User: How can a nanobody grip a protein surface that mixes charged, polar and greasy groups, when water competes for every hydrogen bond? The target is the putative universal stress protein SH1215 from Styela clava.

Target: MAEYTELENQEEDGGLRIMVCVDGSNHADAAFDFYVGNFHRPENRVIFIHVANLIMPSNIYTGGMGVMIPSGPSQDDVQKERKRVKELKEKYHEKCMQMGVKKHEFVAFMEGDHGLGATIVDAAKKRSVNTIVCGCRGLGAIRRTILGSVSDYVLHHSHVPTLICPKKSRN

Starting nanobody: QVQLVESGGGLVQPGRSLRLSCAASGYDYPIYYMAWYRQAPGKQRELVASITNIGNTNYADSVKGRFTISRDNGKNTVYLQMNSLKPEDTAVYYCNVGFNSYWGQGTQVTVSS

A model of the two together, with the target as the first chain:
């Protein structure tokens, strides 16, 4: 009873803002699963970020006239990417509902001039993110460093704590 | 091979209690997420309760205050304590591990009025 009155206190703003990088890969899924299983608190807000390779200008804010639709075949690529983004958003929403992650949002960005990692870092900074969660990207039979190029960039440039998850571990 | 062994179902009168158990074996890594789902005849499977590795729980509104999920990480076992059972709780209850990756065979819970 009195607990709800105490929710007016700004101290409940102590939840962390956690950005989770998602791309539809099993590495991204594993990173989110690991975060939720081991670190998530109900007061935290999860911000999923996907950086889309979109050719068109942003058309989500253009009201009724809307879309500057390019002529020709590139429209198929835009439609495929929009469908992929929608499916990804729905997937992570369902995971959040199953896991009890009630505070969540999903943002998608077009890759900026400086690449995917820089786009993620800029988005995290603008959104006052406390921690970034990324998967470690593996290339199957081809062995690279333990970090993919995006994870490596984010780790070196984000200026916030970054959790980088390898493939699902044994034990 | 991951194996899930469910137990504890049965026939009970309304208002009584049951405790379901699901033991997971053959898992090569920590189980971050365990859950109970249920499916009544003619209805879709629905989440009943879930629990994470660190004990965060989530409950369907229809069971809050009556059901309690818990886990024993040392045994890789998840439990569902079901109190104040109602006829509406009649369903096959399924154990789920790994965010829909592995499912048990189900255990019948029948609450007869």
């Amino acid at each position: 009873m009195a607990e709800y009155t105490e929710l007016e206190n700004q101290e409940e703003d102590g939840g962390l803002r956690i950005m989770v990088c998602v791309d539809g890969s099993n590495h991204a899924d594993a990173a989110f699963d690991f975060y939720v299983g081991n670190f998530h608190r109900p007061e935290n807000r999860v911000i999923f970020i996907h950086v889309a390779n979109l050719i068109m200008p942003s058309n989500i804010y253009t009201g009724g006239m809307g879309v500057m639709i390019p002529s020709g075949p590139s429209q198929d690529d835009v439609q495929k990417e929009r469908k992929r983004v929608k499916e990804l958003k729905e997937k992570y929403h369902e995971k959040c509902m199953q896991m009890g992650v009630k505070k969540h949002e999903f943002v998608a960005f077009m890759e900026g001039d400086h690449g995917l990692g820089a786009t993620i870092v800029d988005a995290a900074k603008k959104r006052s993110v406390n921690t970034i969660v990324c998967g470690c990207r593996g290339l199957g039979a081809i062995r690279r460093t333990i970090l993919g190029s995006v994870s490596d960039y984010v780790l070196h440039h984000s200026h916030v704590p970054t959790l980088i998850c390898p493939k699902k571990s044994r034990n | 091979q991951v194996q899930l062994v469910e137990s504890g179902g049965g026939l009970v009168q309304p208002g009584r209690s049951l405790r379901l158990s699901c033991a997971a074996s053959g898992y090569d890594y920590p189980i971050y997420y365990m859950a109970w789902y249920r499916q009544a005849p003619g209805k879709q499977r629905e989440l009943v309760a879930s629990i994470t590795n660190i004990g965060n729980t989530n409950y369907a509104d229809s069971v809050k205050g009556r059901f309690t999920i818990s886990r024993d990480n040392g045994k890789n076992t998840v439990y569902l304590q079901m109190n104040s059972l109602k006829p509406e709780d009649t369903a096959v209850y399924y154990c789920n591990v790994g965010f829909n990756s592995y499912w048990g065979q189900g255990t019948q819970v029948t609450v007869s009025s």

Model: It must replace the water it displaces with well-matched partners. Every structure and effect described here is computed, and none is measured. The starting design, our first reference, has no reliable pose. Numbering runs sequentially along each chain, without an antibody scheme.

User: Judge p.Asn100Lys, in the binder's CDR3 loop, where no contacts can yet be assigned: does predicted binding drop?

Model: Yes, it drops, so the reference stays. The pose remains uncertain, leaving no contacts to explain why.

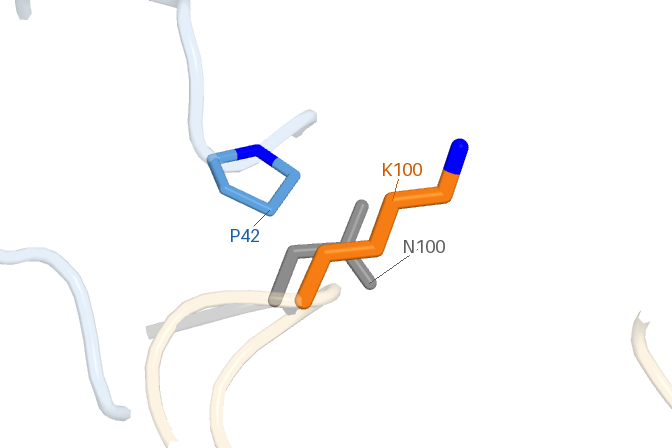
The p.Asn100Lys edit near target Pro42, with the old binder laid onto the new pose; old side chains are gray, new ones orange and target residues blue. Here and below, any dashes link polar atoms that lie close in one sampled model; the text follows the consensus of the predictions, so the two can differ.

User: Binder Asn53, in CDR2, also lacks assignable contacts. Does p.Asn53Arg do anything to binding at all?

Model: Yes, it greatly strengthens predicted binding, and this design becomes the reference. Arg53 makes a backbone-to-backbone hydrogen bond with target Gly37 and also hydrogen-bonds to target Asn38. Since the first bond needs no particular side chain, arginine may help by settling the loop.

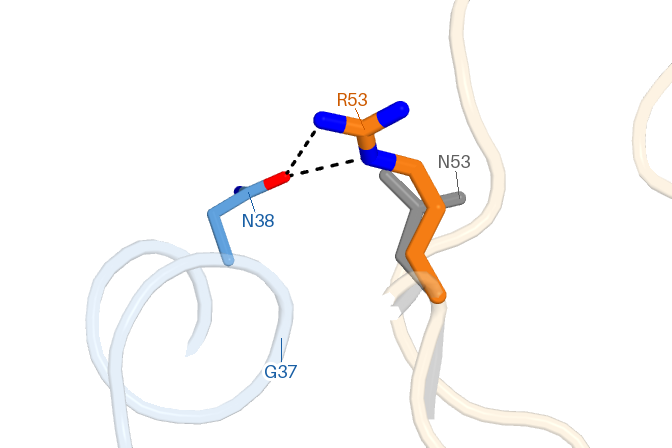
The p.Asn53Arg edit beside target Gly37 and Asn38.

User: Binder Tyr32, in CDR1, rests against target Asp33, Phe34 and Asn38. After p.Tyr32Asp, does the nanobody bind more or less avidly?

Model: Apparently neither; predicted binding looks unchanged, and the reference stays. Asp32 hydrogen-bonds to target Asn38, while binder Phe99 trades target Lys95 and Gln98 for Asp33. Gains and losses may cancel.

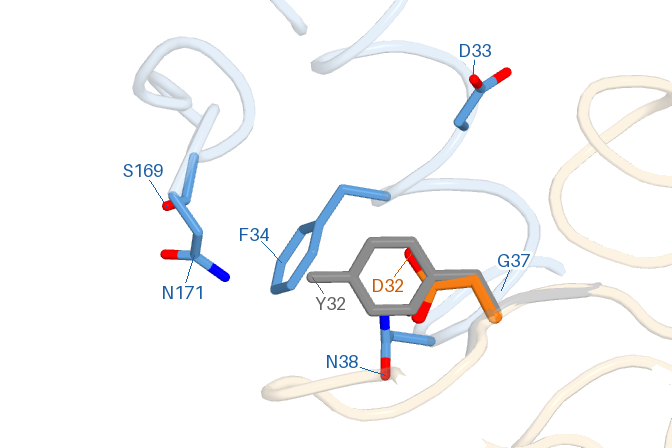
The p.Tyr32Asp edit with target Asp33, Phe34 and Asn38.

User: In CDR3, Phe99 lies against target Glu94, Lys95, Gln98 and Met99. True or false: p.Phe99Tyr changes binding very little.

Model: False; predicted binding deteriorates sharply, and the edit is dropped. No dependable pose remains. Perhaps the added hydroxyl lacks room or a partner against this helix.

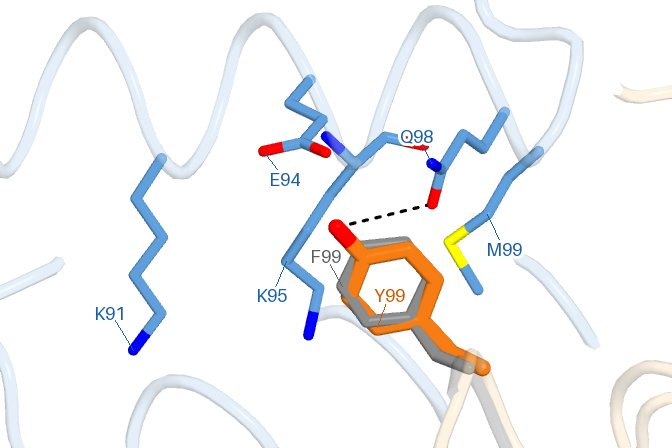
The p.Phe99Tyr edit with target Glu94, Lys95, Gln98 and Met99.

User: Tyr29 in CDR1 touches target Asn171. Is p.Tyr29Trp an upgrade over the reference?

Model: No, it's a sideways move in the predictions, so tyrosine stays. Trp29 leans on target Lys168 instead, suggesting that the target's tail accommodates either ring.

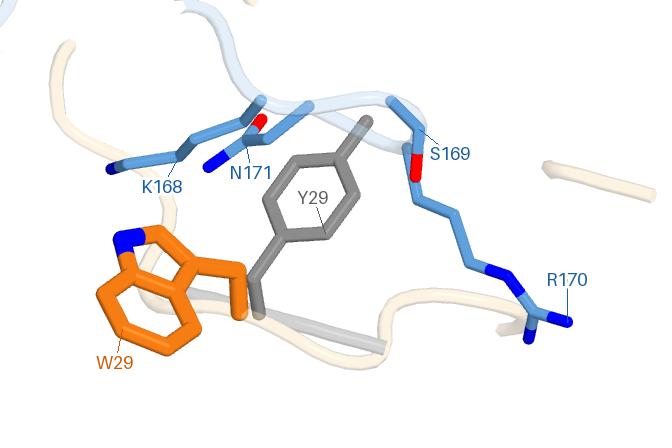
The p.Tyr29Trp edit alongside target Lys168 through Asn171.

User: Binder Tyr33, in CDR1, contacts target Gln98 and Met99 and hydrogen-bonds to the Gln98 backbone. Where does p.Tyr33Phe land relative to the reference?

Model: Above it in predicted binding, making it the new reference. Phe33 keeps both packing contacts without the hydrogen bond. That bond may not have repaid the cost of stripping water from the hydroxyl.

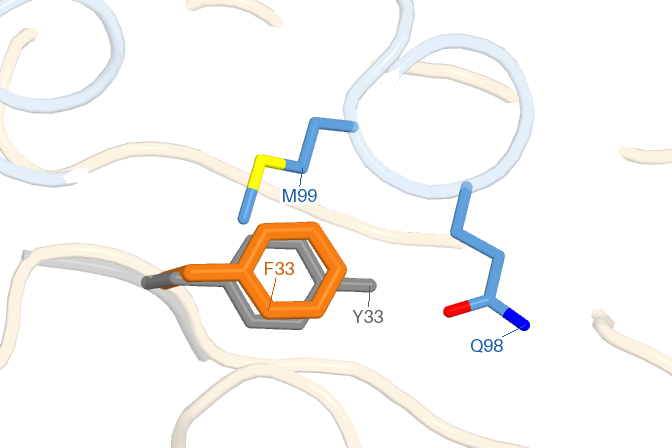
The p.Tyr33Phe edit beside target Gln98 and Met99.

User: Binder Tyr32 now touches target Phe34 and Asn38. Judge p.Tyr32Gln: does binding drop?

Model: No, predicted binding holds steady, and the reference is unchanged. Gln32 meets target Asp33 and Phe34 and hydrogen-bonds to Asn38, while binder Phe99 gains contact with target Met99. A polar side chain can apparently stand in for this ring.

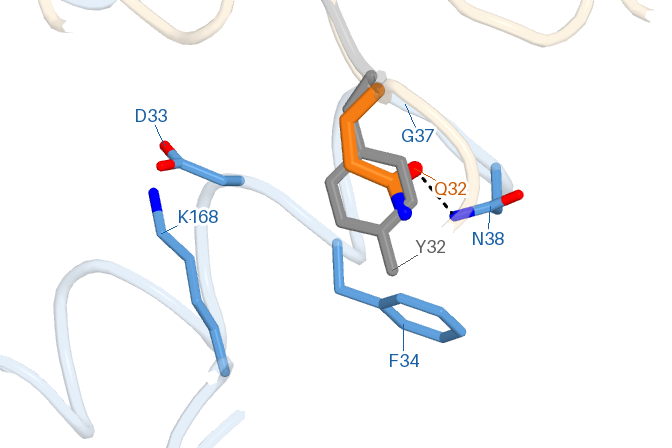
The p.Tyr32Gln edit with target Asp33, Phe34 and Asn38.

User: Ile54 in CDR2 pairs its backbone with that of target Gly37 and nestles against Asn38 and Phe39. Does p.Ile54Gly do anything to binding?

Model: Yes, it severely weakens predicted binding, so isoleucine stays. The nanobody can no longer be placed reliably. Glycine removes the hydrophobic side chain and probably loosens the loop that supplies the backbone bond.

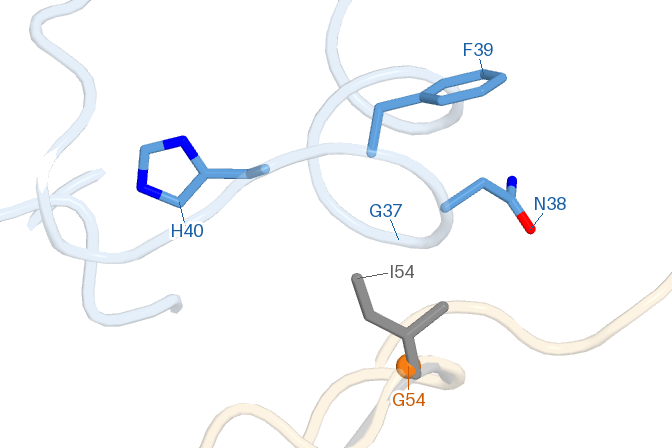
The p.Ile54Gly variant laid onto the earlier pose, with target Gly37 through His40.

User: Binder Phe33 sits against target Gln98 and Met99. After p.Phe33Glu, does the nanobody bind more or less avidly?

Model: Far less avidly, the prediction suggests, and the edit is discarded. No trustworthy pose emerges, plausibly because burying a carboxylate against methionine is costly.

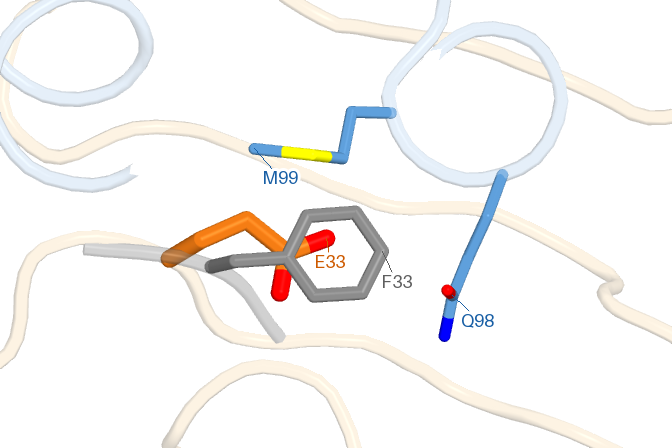
The p.Phe33Glu edit with target Gln98 and Met99.

User: Asn58 in CDR2 hydrogen-bonds to the target's Met97 backbone and touches its Gly100. True or false: p.Asn58Gly changes binding very little.

Model: False; modelled binding deteriorates badly, so asparagine stays. Gly58 makes no lasting contact, and binder Phe99 leaves target Gln98 while gaining Asp33 and Met99. The asparagine likely anchors the loop at the end of the target helix.

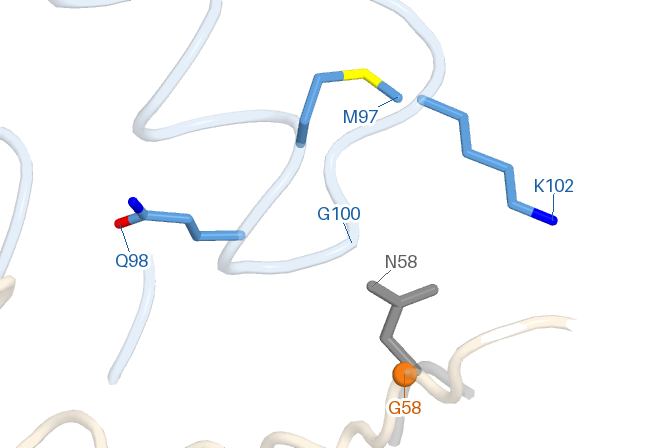
The p.Asn58Gly edit near target Met97, Gln98 and Gly100.

User: Asn56, also in CDR2, hydrogen-bonds to the backbone of target His40. Is p.Asn56Asp an upgrade?

Model: No, it's a large predicted downgrade, with no reliable pose, and it is not kept. Aspartate has a similar shape but cannot donate a side-chain hydrogen bond, so it may leave a negative charge facing a backbone carbonyl.

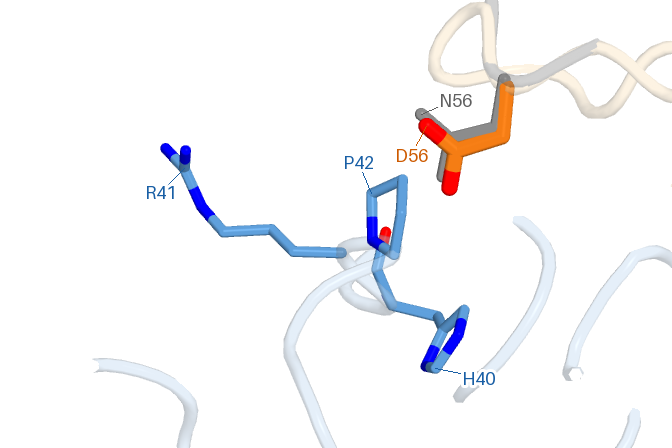
The p.Asn56Asp variant laid onto the earlier pose, with target His40, Arg41 and Pro42.

User: Binder Tyr32 touches target Phe34 and Asn38, and binder Phe33 meets target Gln98 and Met99. In CDR3, Phe99 contacts target Glu94, Lys95 and Gln98, the last of which binder Asn100 grazes. Where does p.Tyr32Asp + p.Phe33Leu + p.Phe99Leu + p.Asn100Ser land relative to the reference?

Model: Above it in predicted binding, and all four edits enter the new reference. Asp32 touches target Asp33 and Phe34, hydrogen-bonds to Asn38 and forms a salt bridge with Lys168. Leu33 fits against target Asp33, Val36 and Met99, and Leu99 against target Lys95, Gln98 and Met99. Ser100 has no persistent contact, while binder Ser50 and Asn58 now reach target Met99.

The smaller leucines may allow closer seating, but no single edit can take the credit. Asp32 alone is neutral in the earlier background.

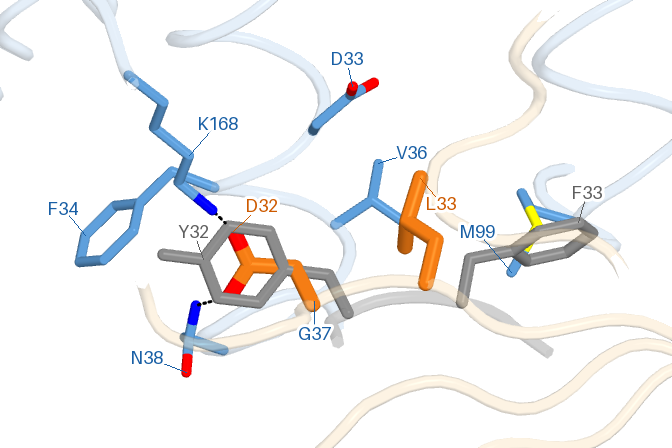
The p.Tyr32Asp + p.Phe33Leu edits with target Asp33, Phe34, Val36, Asn38, Met99 and Lys168.

User: Asp28 in CDR1 only brushes target Ser169. Judge p.Asp28Tyr: does binding drop?

Model: Yes, predicted binding drops steeply, so aspartate stays. Tyr28 reaches target Asn171, but binder Tyr29, Asp32 and Leu33 lose target Lys168, Asp33 and Val36, respectively. The bulky ring may displace the rest of CDR1.

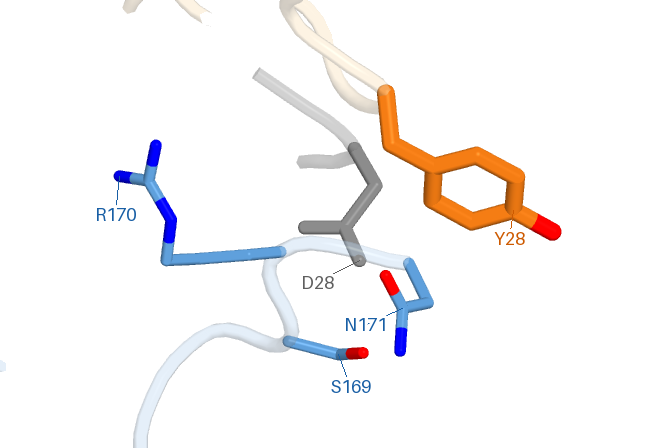
The p.Asp28Tyr edit near target Ser169, Arg170 and Asn171.

User: Tyr27 in CDR1 grazes target Asn171. In CDR2, Thr52 rests on target Val36 and Gly37, and Asn56 bonds to the target's His40 backbone. Tyr102 in CDR3 has no stable contact. Does p.Tyr27Phe + p.Thr52Arg + p.Asn56Tyr + p.Tyr102Leu do anything to binding?

Model: Yes, it greatly weakens predicted binding, and the reference stands. The pose becomes uncertain. Two bulky replacements may crowd CDR2, though the four effects cannot be separated.

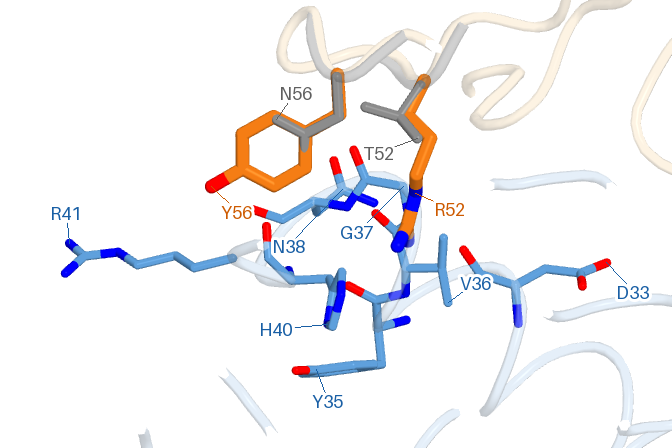
The p.Thr52Arg + p.Asn56Tyr edits laid onto the earlier pose, with target Val36, Gly37 and His40.

User: Gly98 in CDR3 skims target Asp33. After p.Gly98Arg, does the nanobody bind more or less avidly?

Model: Much less avidly in the prediction, so glycine stays. Arg98 lands near the similarly charged target Lys168. Binder Leu33 loses target Asp33 and Val36, and binder Ser50 loses target Met99. Repulsion and bulk probably both contribute.

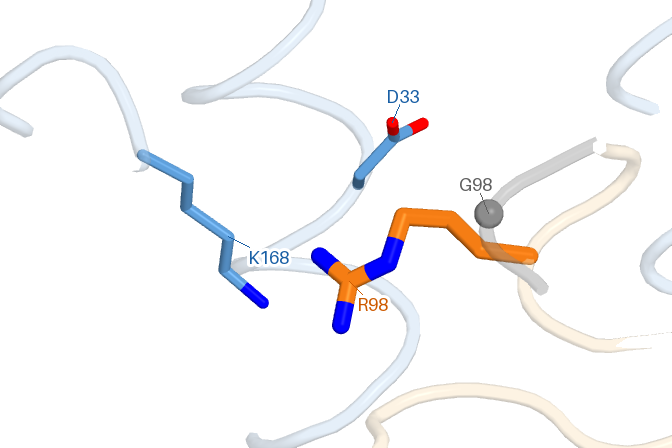
The p.Gly98Arg edit with target Asp33 and Lys168.

User: Pro30 in CDR1 brushes target Lys168, and binder Leu33 contacts target Asp33, Val36 and Met99. Binder Asn58 bonds to the target backbone at Met97 and Gln98 and touches Met99 and Gly100, while binder Leu99 meets target Lys95, Gln98 and Met99. True or false: p.Pro30Ser + p.Leu33Tyr + p.Asn58Asp + p.Leu99Phe changes binding very little.

Model: False; predicted binding deteriorates sharply, and none of these edits is kept. No credible pose remains. Losing the Asn58 hydrogen-bond donor while restoring two larger rings may spoil the fit, but the cause is not isolated.

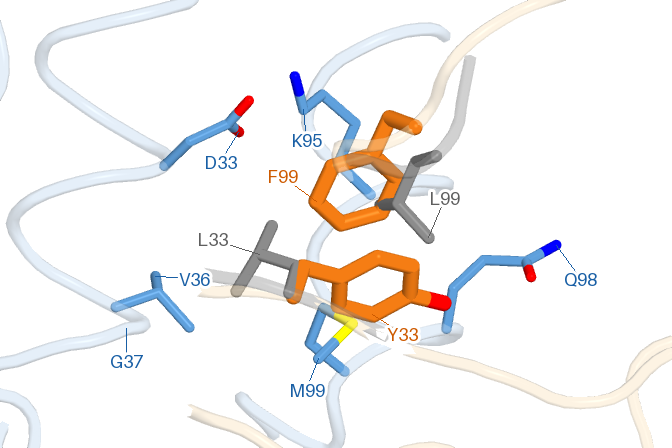
The p.Leu33Tyr + p.Leu99Phe edits laid onto the earlier pose, with target Asp33, Val36, Lys95, Gln98 and Met99.

User: Which design is best overall?

Model: The one carrying p.Tyr32Asp + p.Tyr33Leu + p.Asn53Arg + p.Phe99Leu + p.Asn100Ser. It has a confidently modelled interface and far better predicted binding than the start.

Final nanobody: QVQLVESGGGLVQPGRSLRLSCAASGYDYPIDLMAWYRQAPGKQRELVASITRIGNTNYADSVKGRFTISRDNGKNTVYLQMNSLKPEDTAVYYCNVGLSSYWGQGTQVTVSS

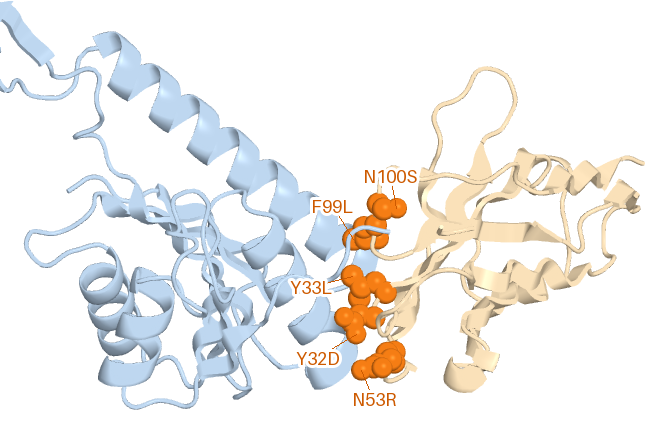
The whole final complex, with the target pale blue, the binder pale orange and side chains that differ from the start as orange spheres.

User: What does this target want from a binder?

Model: The predictions favor a CDR2 that hydrogen-bonds to the target's backbone: Arg53 and hydrophobic Ile54 at target Gly37, and the neutral amides Asn56 at target His40 and Asn58 at target Met97 and Gln98. They also favor nonpolar side chains at binder positions 33 and 99, around target Met99, with leucines in the best combination. Binder position 32 accepts a ring or a polar partner for target Asn38, and position 29 takes tyrosine or tryptophan.

In the binder, the predictions argue against glycine at 54 or 58, negative charge at 33 or 56, tyrosine at 28 or 99, and arginine at 98.